User: A tyrosine on a helix of my target, the Type IV secretion protein Rhs, sits among several residues of a minibinder. What makes a better binder for this site?

Target: MPNPNSPNGCYQRHGYTVERTPRKSGAGHHRAIYDQNGQQVLNRAGYDAEIQFCTEHGLMLKEDQVPLQTA

Starting binder: SASKKEIYRVVDNLEELAYNYGLHEESFNPKSPEAQELIRIIRDFLEKNPDRARDFLEELEKSQLRVARIIAKRLMS

The two are predicted to dock like this:
């Protein structure tokens, strides 16, 4: 289960989807990110850019919105 | 020593962990369990495959995982 403010966690909570394709030369995957309407909002942007996107588009939970876990 | 395919597998694993944990050099807490898992994977690879360190760093650079690259370089120093 992804952390709630990780990129995958942000996408999961907001109904975004991630399409991964293997890089042709090199390790890892290219990622295309689609919003809840199926519109591509990021393509091959990279990890730092996905973090920035989640922040700038309000996909991150604020510290006071992160549930206090008792267990 | 590790094959190129094994380097790819390790870097793929690190990439997925980063996207699931949200590890970022601006908010990186090296004591967190998530950070420690990433550090352990990198340390284990470098200890078992010191002759592949340069190739491993090249693949990390291609993956755009700056936090993992920083960790690997510090472990090599």
């Amino acid at each position: 289960m992804p952390n709630p403010n990780s990129p995958n966690g942000c996408y999961q909570r907001h109904g975004y989807t991630v399409e991964r394709t293997p890089r042709k030369s090199g390790a890892g995957h290219h990622r295309a990110i689609y919003d809840q309407n199926g519109q591509q909002v990021l393509n091959r942007a990279g990890y730092d850019a996905e973090i920035q996107f989640c922040t700038e588009h309000g996909l991150m939970l604020k510290e006071d919105q992160v549930p206090l876990q008792t267990a | 020593s590790a094959s190129k395919k094994e380097i790819y597998r390790v870097v793929d694993n690190l990439e997925e962990l980063a996207y699931n944990y949200g590890l970022h050099e601006e908010s990186f807490n090296p004591k967190s369990p998530e950070a420690q898992e990433l550090i352990r994977i990198i340390r284990d690879f470098l200890e078992k495959n010191p002759d592949r360190a340069r190739d491993f760093l090249e693949e990390l650079e291609k993956s755009q995982l700056r936090v993992a690259r920083i960790i690997a370089k510090r472990l090599m120093s």

Model: That is target Y47, met by binder A18, Y19, L23 and L65. The binder's first helix also runs along the target's G26, A27 and G28 loop and reaches its N-terminal loop. All structures and binding effects here are computed predictions, not measurements. Each trial is compared with the reference, the best design so far.

User: What does D12E/E15A do in the first helix?

Model: It ranks far lower than the start. Binder D12 and E15 originally hydrogen-bond to the backbone of target G28 and H29, respectively. With one lengthened and the other trimmed, the binder cannot be placed reliably, and this trial cannot separate the two changes.

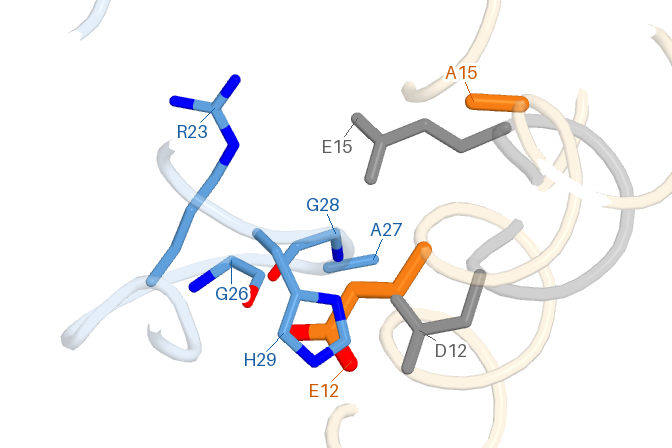
D12E/E15A laid onto the earlier pose, with old side chains gray, new ones orange and target residues, including G28 and H29, blue. The close-ups each come from a single predicted structure, whose polar contacts are dashed; the description keeps to bonds found in a majority of the models.

User: And Y8I/H24I?

Model: This scores above the start and becomes the reference. In the first helix, I8 still touches target A27 but gives up the tyrosine's hydrogen bond to G26. Loop residue I24 rests against target I51, as histidine did. Isoleucine may suit these nonpolar partners, though neither change is tested alone.

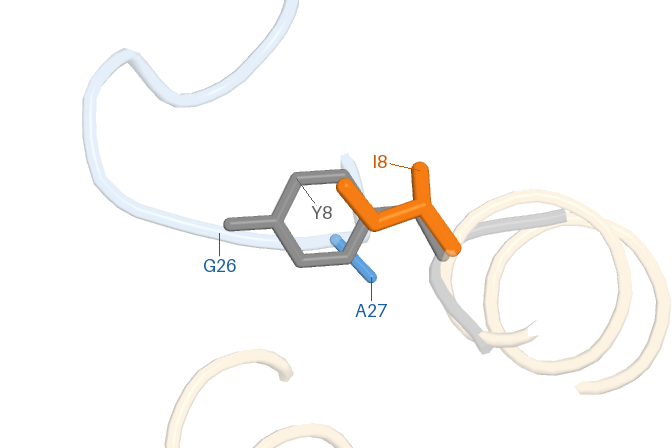
Y8I beside target G26 and A27.

User: What about E34A, in the second helix?

Model: Predicted affinity decreases, so E34 stays. Alanine cannot make the glutamate's hydrogen bond to target N3, and binder E15 also loses its contacts with target G28 and H29. The cost may therefore be partly indirect.

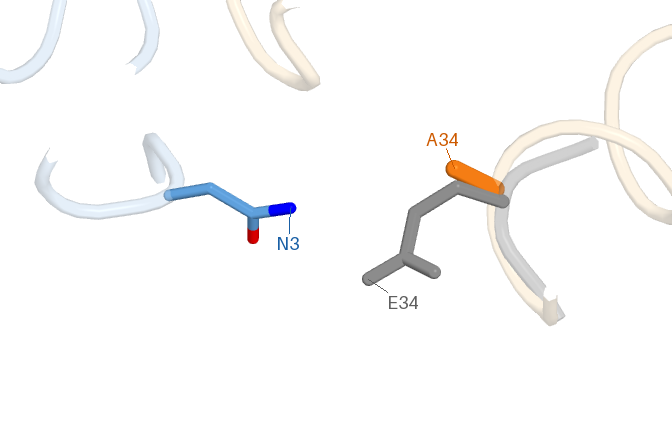
E34A beside target N3.

User: How does E59K fare?

Model: It scores far below the reference. From the third helix, E59 hydrogen-bonds to the backbone of target A27, whereas lysine finds no lasting partner. A carboxylate can accept a bond from a backbone NH and lysine cannot, which may explain the drop.

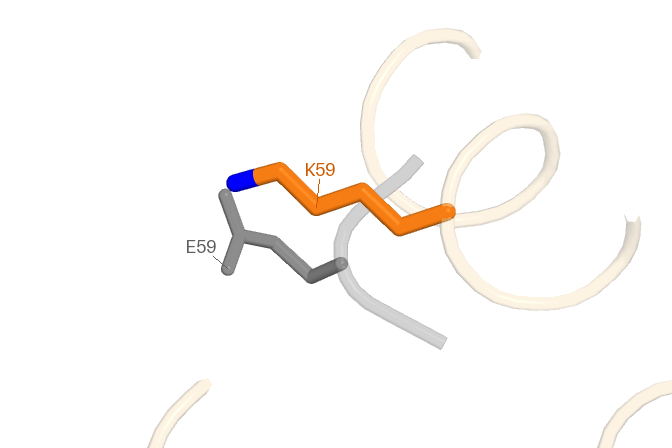
E59K, with the old binder laid onto the new pose.

User: What happens with E15A alone?

Model: It is predicted to be strongly deleterious. Glutamate lies against target G28 and bonds to the H29 backbone, while the alanine variant has no dependable binding position. This suggests that E15 anchors the first helix, and its loss could be enough to explain the first trial.

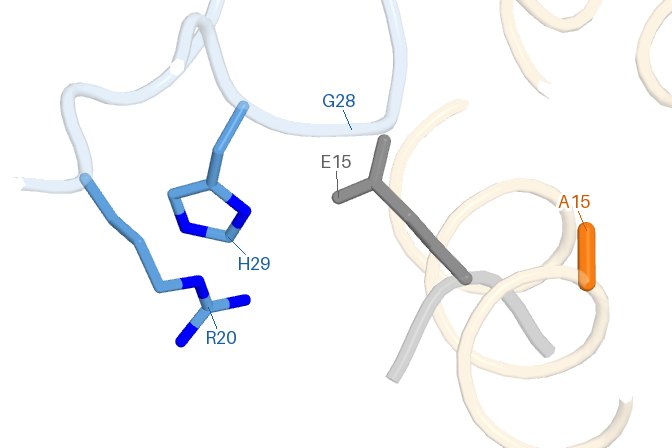
E15A laid onto the earlier pose, near target R20, G28 and H29.

User: And Y19T?

Model: Predicted affinity decreases sharply. Near the end of the first helix, Y19 nestles among target P7, R31, Y47 and E50, hydrogen-bonding to E50 and the Y47 backbone. Threonine is probably too short to span that pocket, and the binder's placement becomes uncertain.

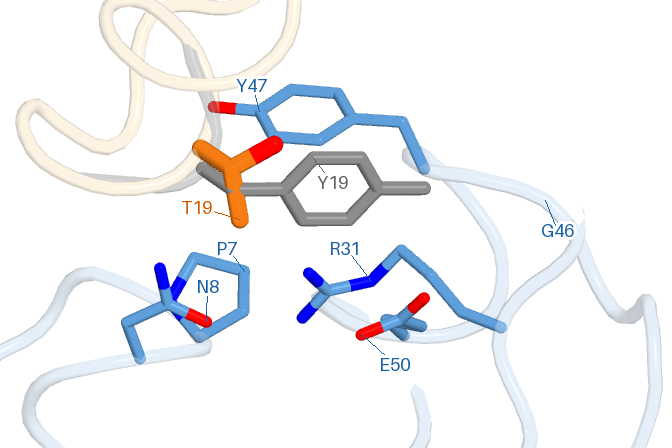
Y19T among target P7, R31, Y47 and E50.

User: What comes of E59D/R66S?

Model: The pair ranks far lower, with no trustworthy model of the complex. Aspartate keeps E59's charge but may fall short of the target A27 backbone. Serine, in the fourth helix, cannot replace R66's salt bridge to target D48. Their separate costs are unresolved here.

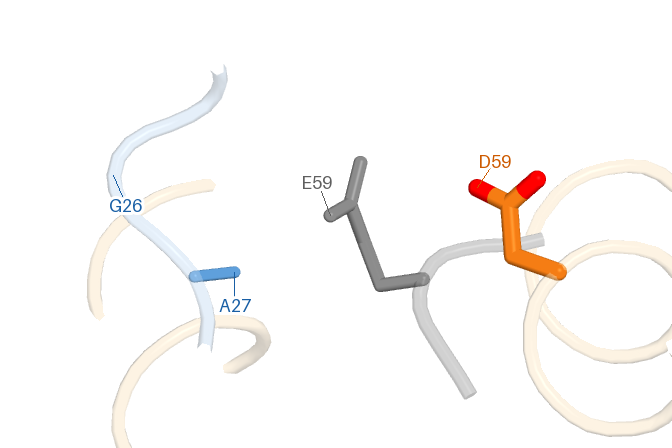
E59D near target G26 and A27.

User: How about L23I/K62R?

Model: It scores below the reference. Binder loop position 23 keeps its backbone bond to target Y47. In the third helix, K62 hydrogen-bonds with target R23 and S25, but arginine only grazes R23. Binder E15 also loses its contacts, and binder E25 approaches the like-charged target D48. These costs may outweigh a new salt bridge from binder E16 to target R31.

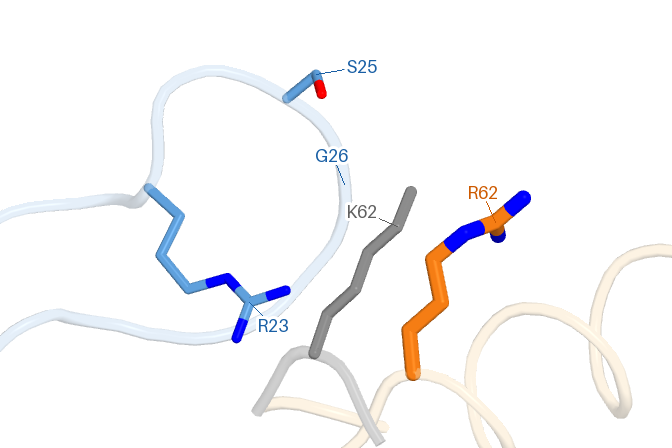
K62R near target R23, S25 and G26.

User: What does N20D/S63A do?

Model: It is predicted to be beneficial, and both changes join the reference. In the first helix, D20 keeps asparagine's contacts with target P2, N3, S6 and N8. In the third, A63 only brushes the target, as serine did. These local contacts do not explain the gain. It may arise at binder E15, which adds a salt bridge to target R20 and further contact with H29.

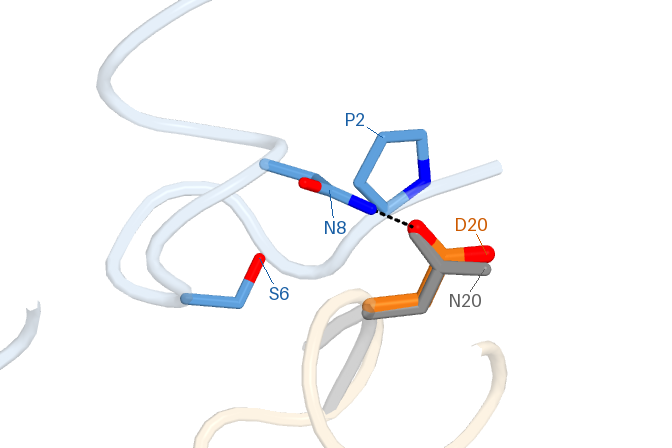
N20D beside target P2, S6 and N8.

User: And Y19N/E34K?

Model: That variant scores far below the new reference and has no reliable docked position. Asparagine lacks the ring that fills the pocket beside target Y47, and lysine reverses the charge facing target N3. Both positions have proved sensitive alone, so either could contribute.

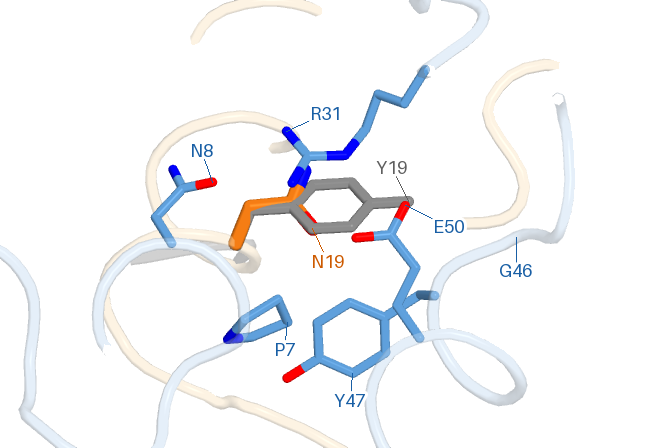
Y19N among target P7, R31, Y47 and E50.

User: What about R66N?

Model: It is predicted to be neutral, and the reference keeps R66. The salt bridge to target D48 gives way to a glancing contact, while binder Q64 settles against target G46. The bridge seems dispensable, which hints that E59D mattered more in the earlier pair, although serine is not asparagine.

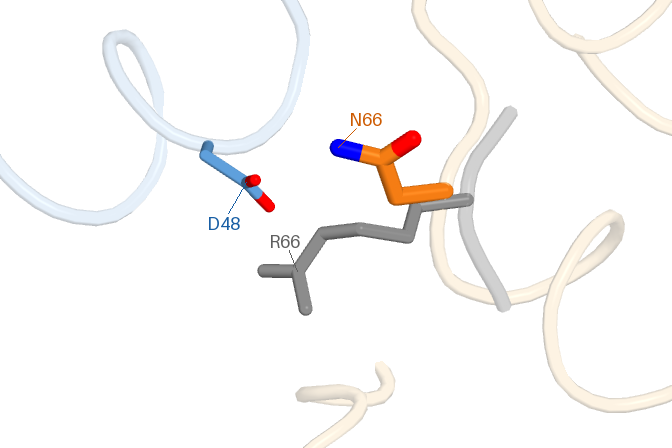
R66N beside target D48.

User: How does L38F fare?

Model: It ranks about level with the reference and is not kept. Neither leucine nor phenylalanine at this second-helix position makes sustained contact with the target, which probably explains the indifference.

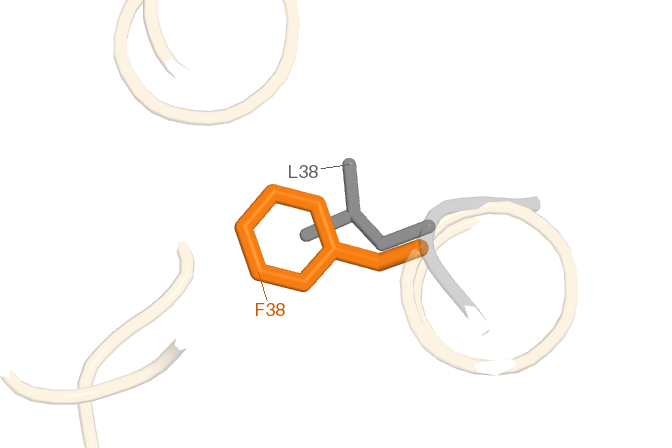
L38F, with no target residue close enough to draw.

User: And E15K?

Model: A large decrease in predicted affinity follows. Lysine still bonds to the backbone of target H29, but loses the packing against G28 and H29, the other hydrogen bond to H29 and the salt bridge to R20. A positive charge is probably unwelcome beside that arginine.

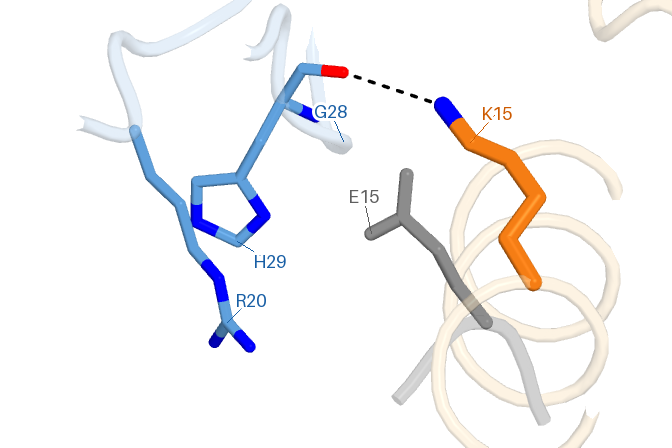
E15K near target R20, G28 and H29.

User: What about E15H/Q64N?

Model: This ranks far lower. Histidine still lies against target G28 and H29 but makes none of glutamate's polar bonds. In a binder loop, N64 loses glutamine's faint contact with target G46 and Y47. Packing alone seems insufficient at position 15, though the paired change leaves some doubt.

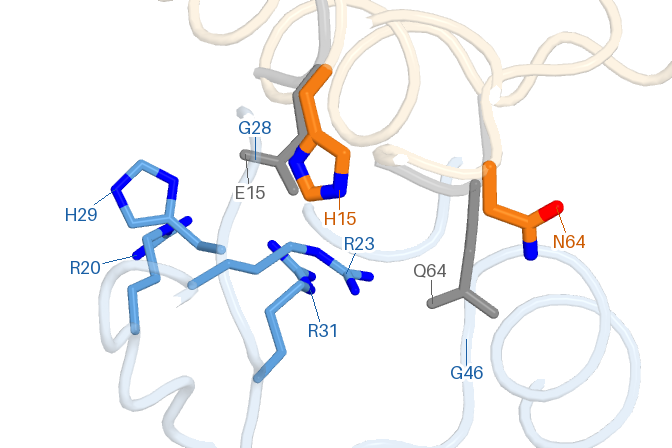
E15H/Q64N near target R20, G28, H29 and G46.

User: What happens with D20S/Y21Q?

Model: The pair is predicted to be strongly deleterious. Serine retains aspartate's contacts, but Q21 loses the backbone hydrogen bond that Y21 makes to target N3. The tyrosine may help position the end of the first helix, or D20's charge may matter; the trial cannot tell which.

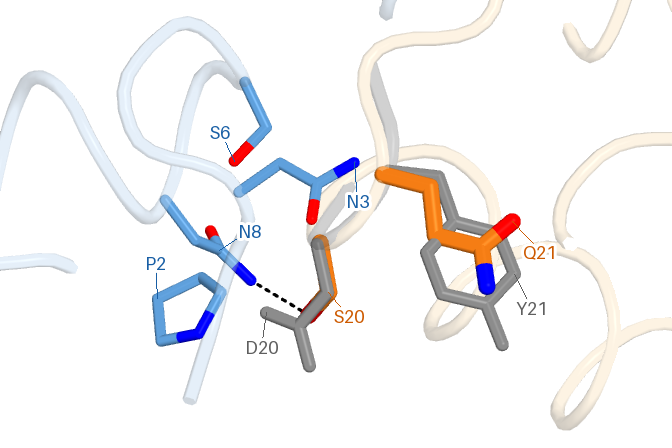
D20S/Y21Q beside target P2, N3, S6 and N8.

User: And Y19F/D20T?

Model: It scores far below the reference, and no convincing arrangement emerges. Phenylalanine keeps the ring but lacks the hydroxyl that bonds to the target Y47 backbone. Branched threonine may fit poorly where D20 meets target N8. The hydroxyl could be important, but its removal is not isolated.

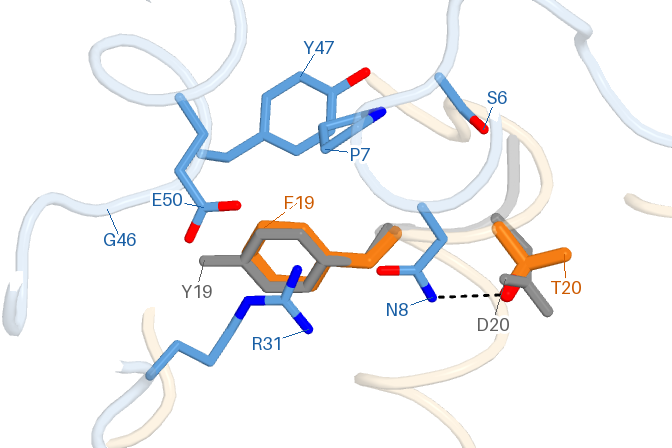
Y19F/D20T among target P7, N8, R31, Y47 and E50.

User: What does A18I do?

Model: Predicted affinity increases, and the change enters the reference. In the preceding design, this first-helix alanine meets target Y47 only through a backbone hydrogen bond. Isoleucine keeps that bond and also presses against the tyrosine, plausibly burying more nonpolar surface.

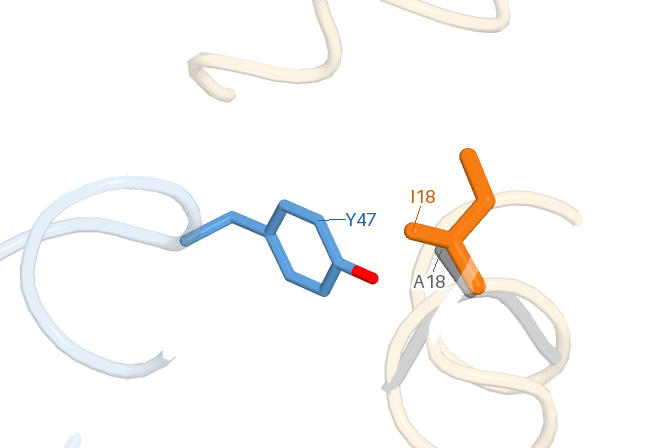
A18I beside target Y47.

User: Which design is best overall?

Model: The one carrying Y8I/A18I/N20D/H24I/S63A, which ranks far higher than the start and has a confidently predicted interface.

Final binder: SASKKEIIRVVDNLEELIYDYGLIEESFNPKSPEAQELIRIIRDFLEKNPDRARDFLEELEKAQLRVARIIAKRLMS

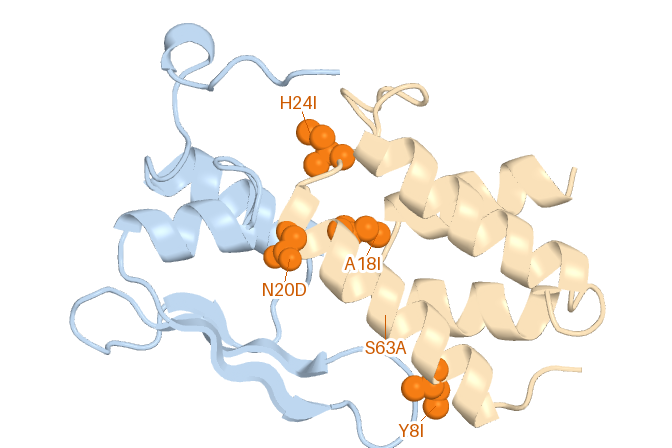
The final complex, with the target pale blue, the binder pale orange and side chains that differ from the start as orange spheres.

User: So what does this target want from a binder?

Model: The predictions favor two anchors on the binder's first helix: glutamate at 15, bonding to target H29 near R20, and tyrosine at 19, filling the pocket formed by target P7, R31, Y47 and E50. They also favor glutamates at binder 59 and 34, which reach the target's A27 backbone and N3.

Around these, isoleucine at binder 18 is favored against target Y47. Isoleucines at 8 and 24 are supported only as a pair, as are D20 and A63. Binder positions 38 and 66 tolerate the single changes tried.

The predictions argue against shrinking either anchor, putting lysine at 15 or 59, trimming E34 to alanine, or replacing D20 and Y21 together.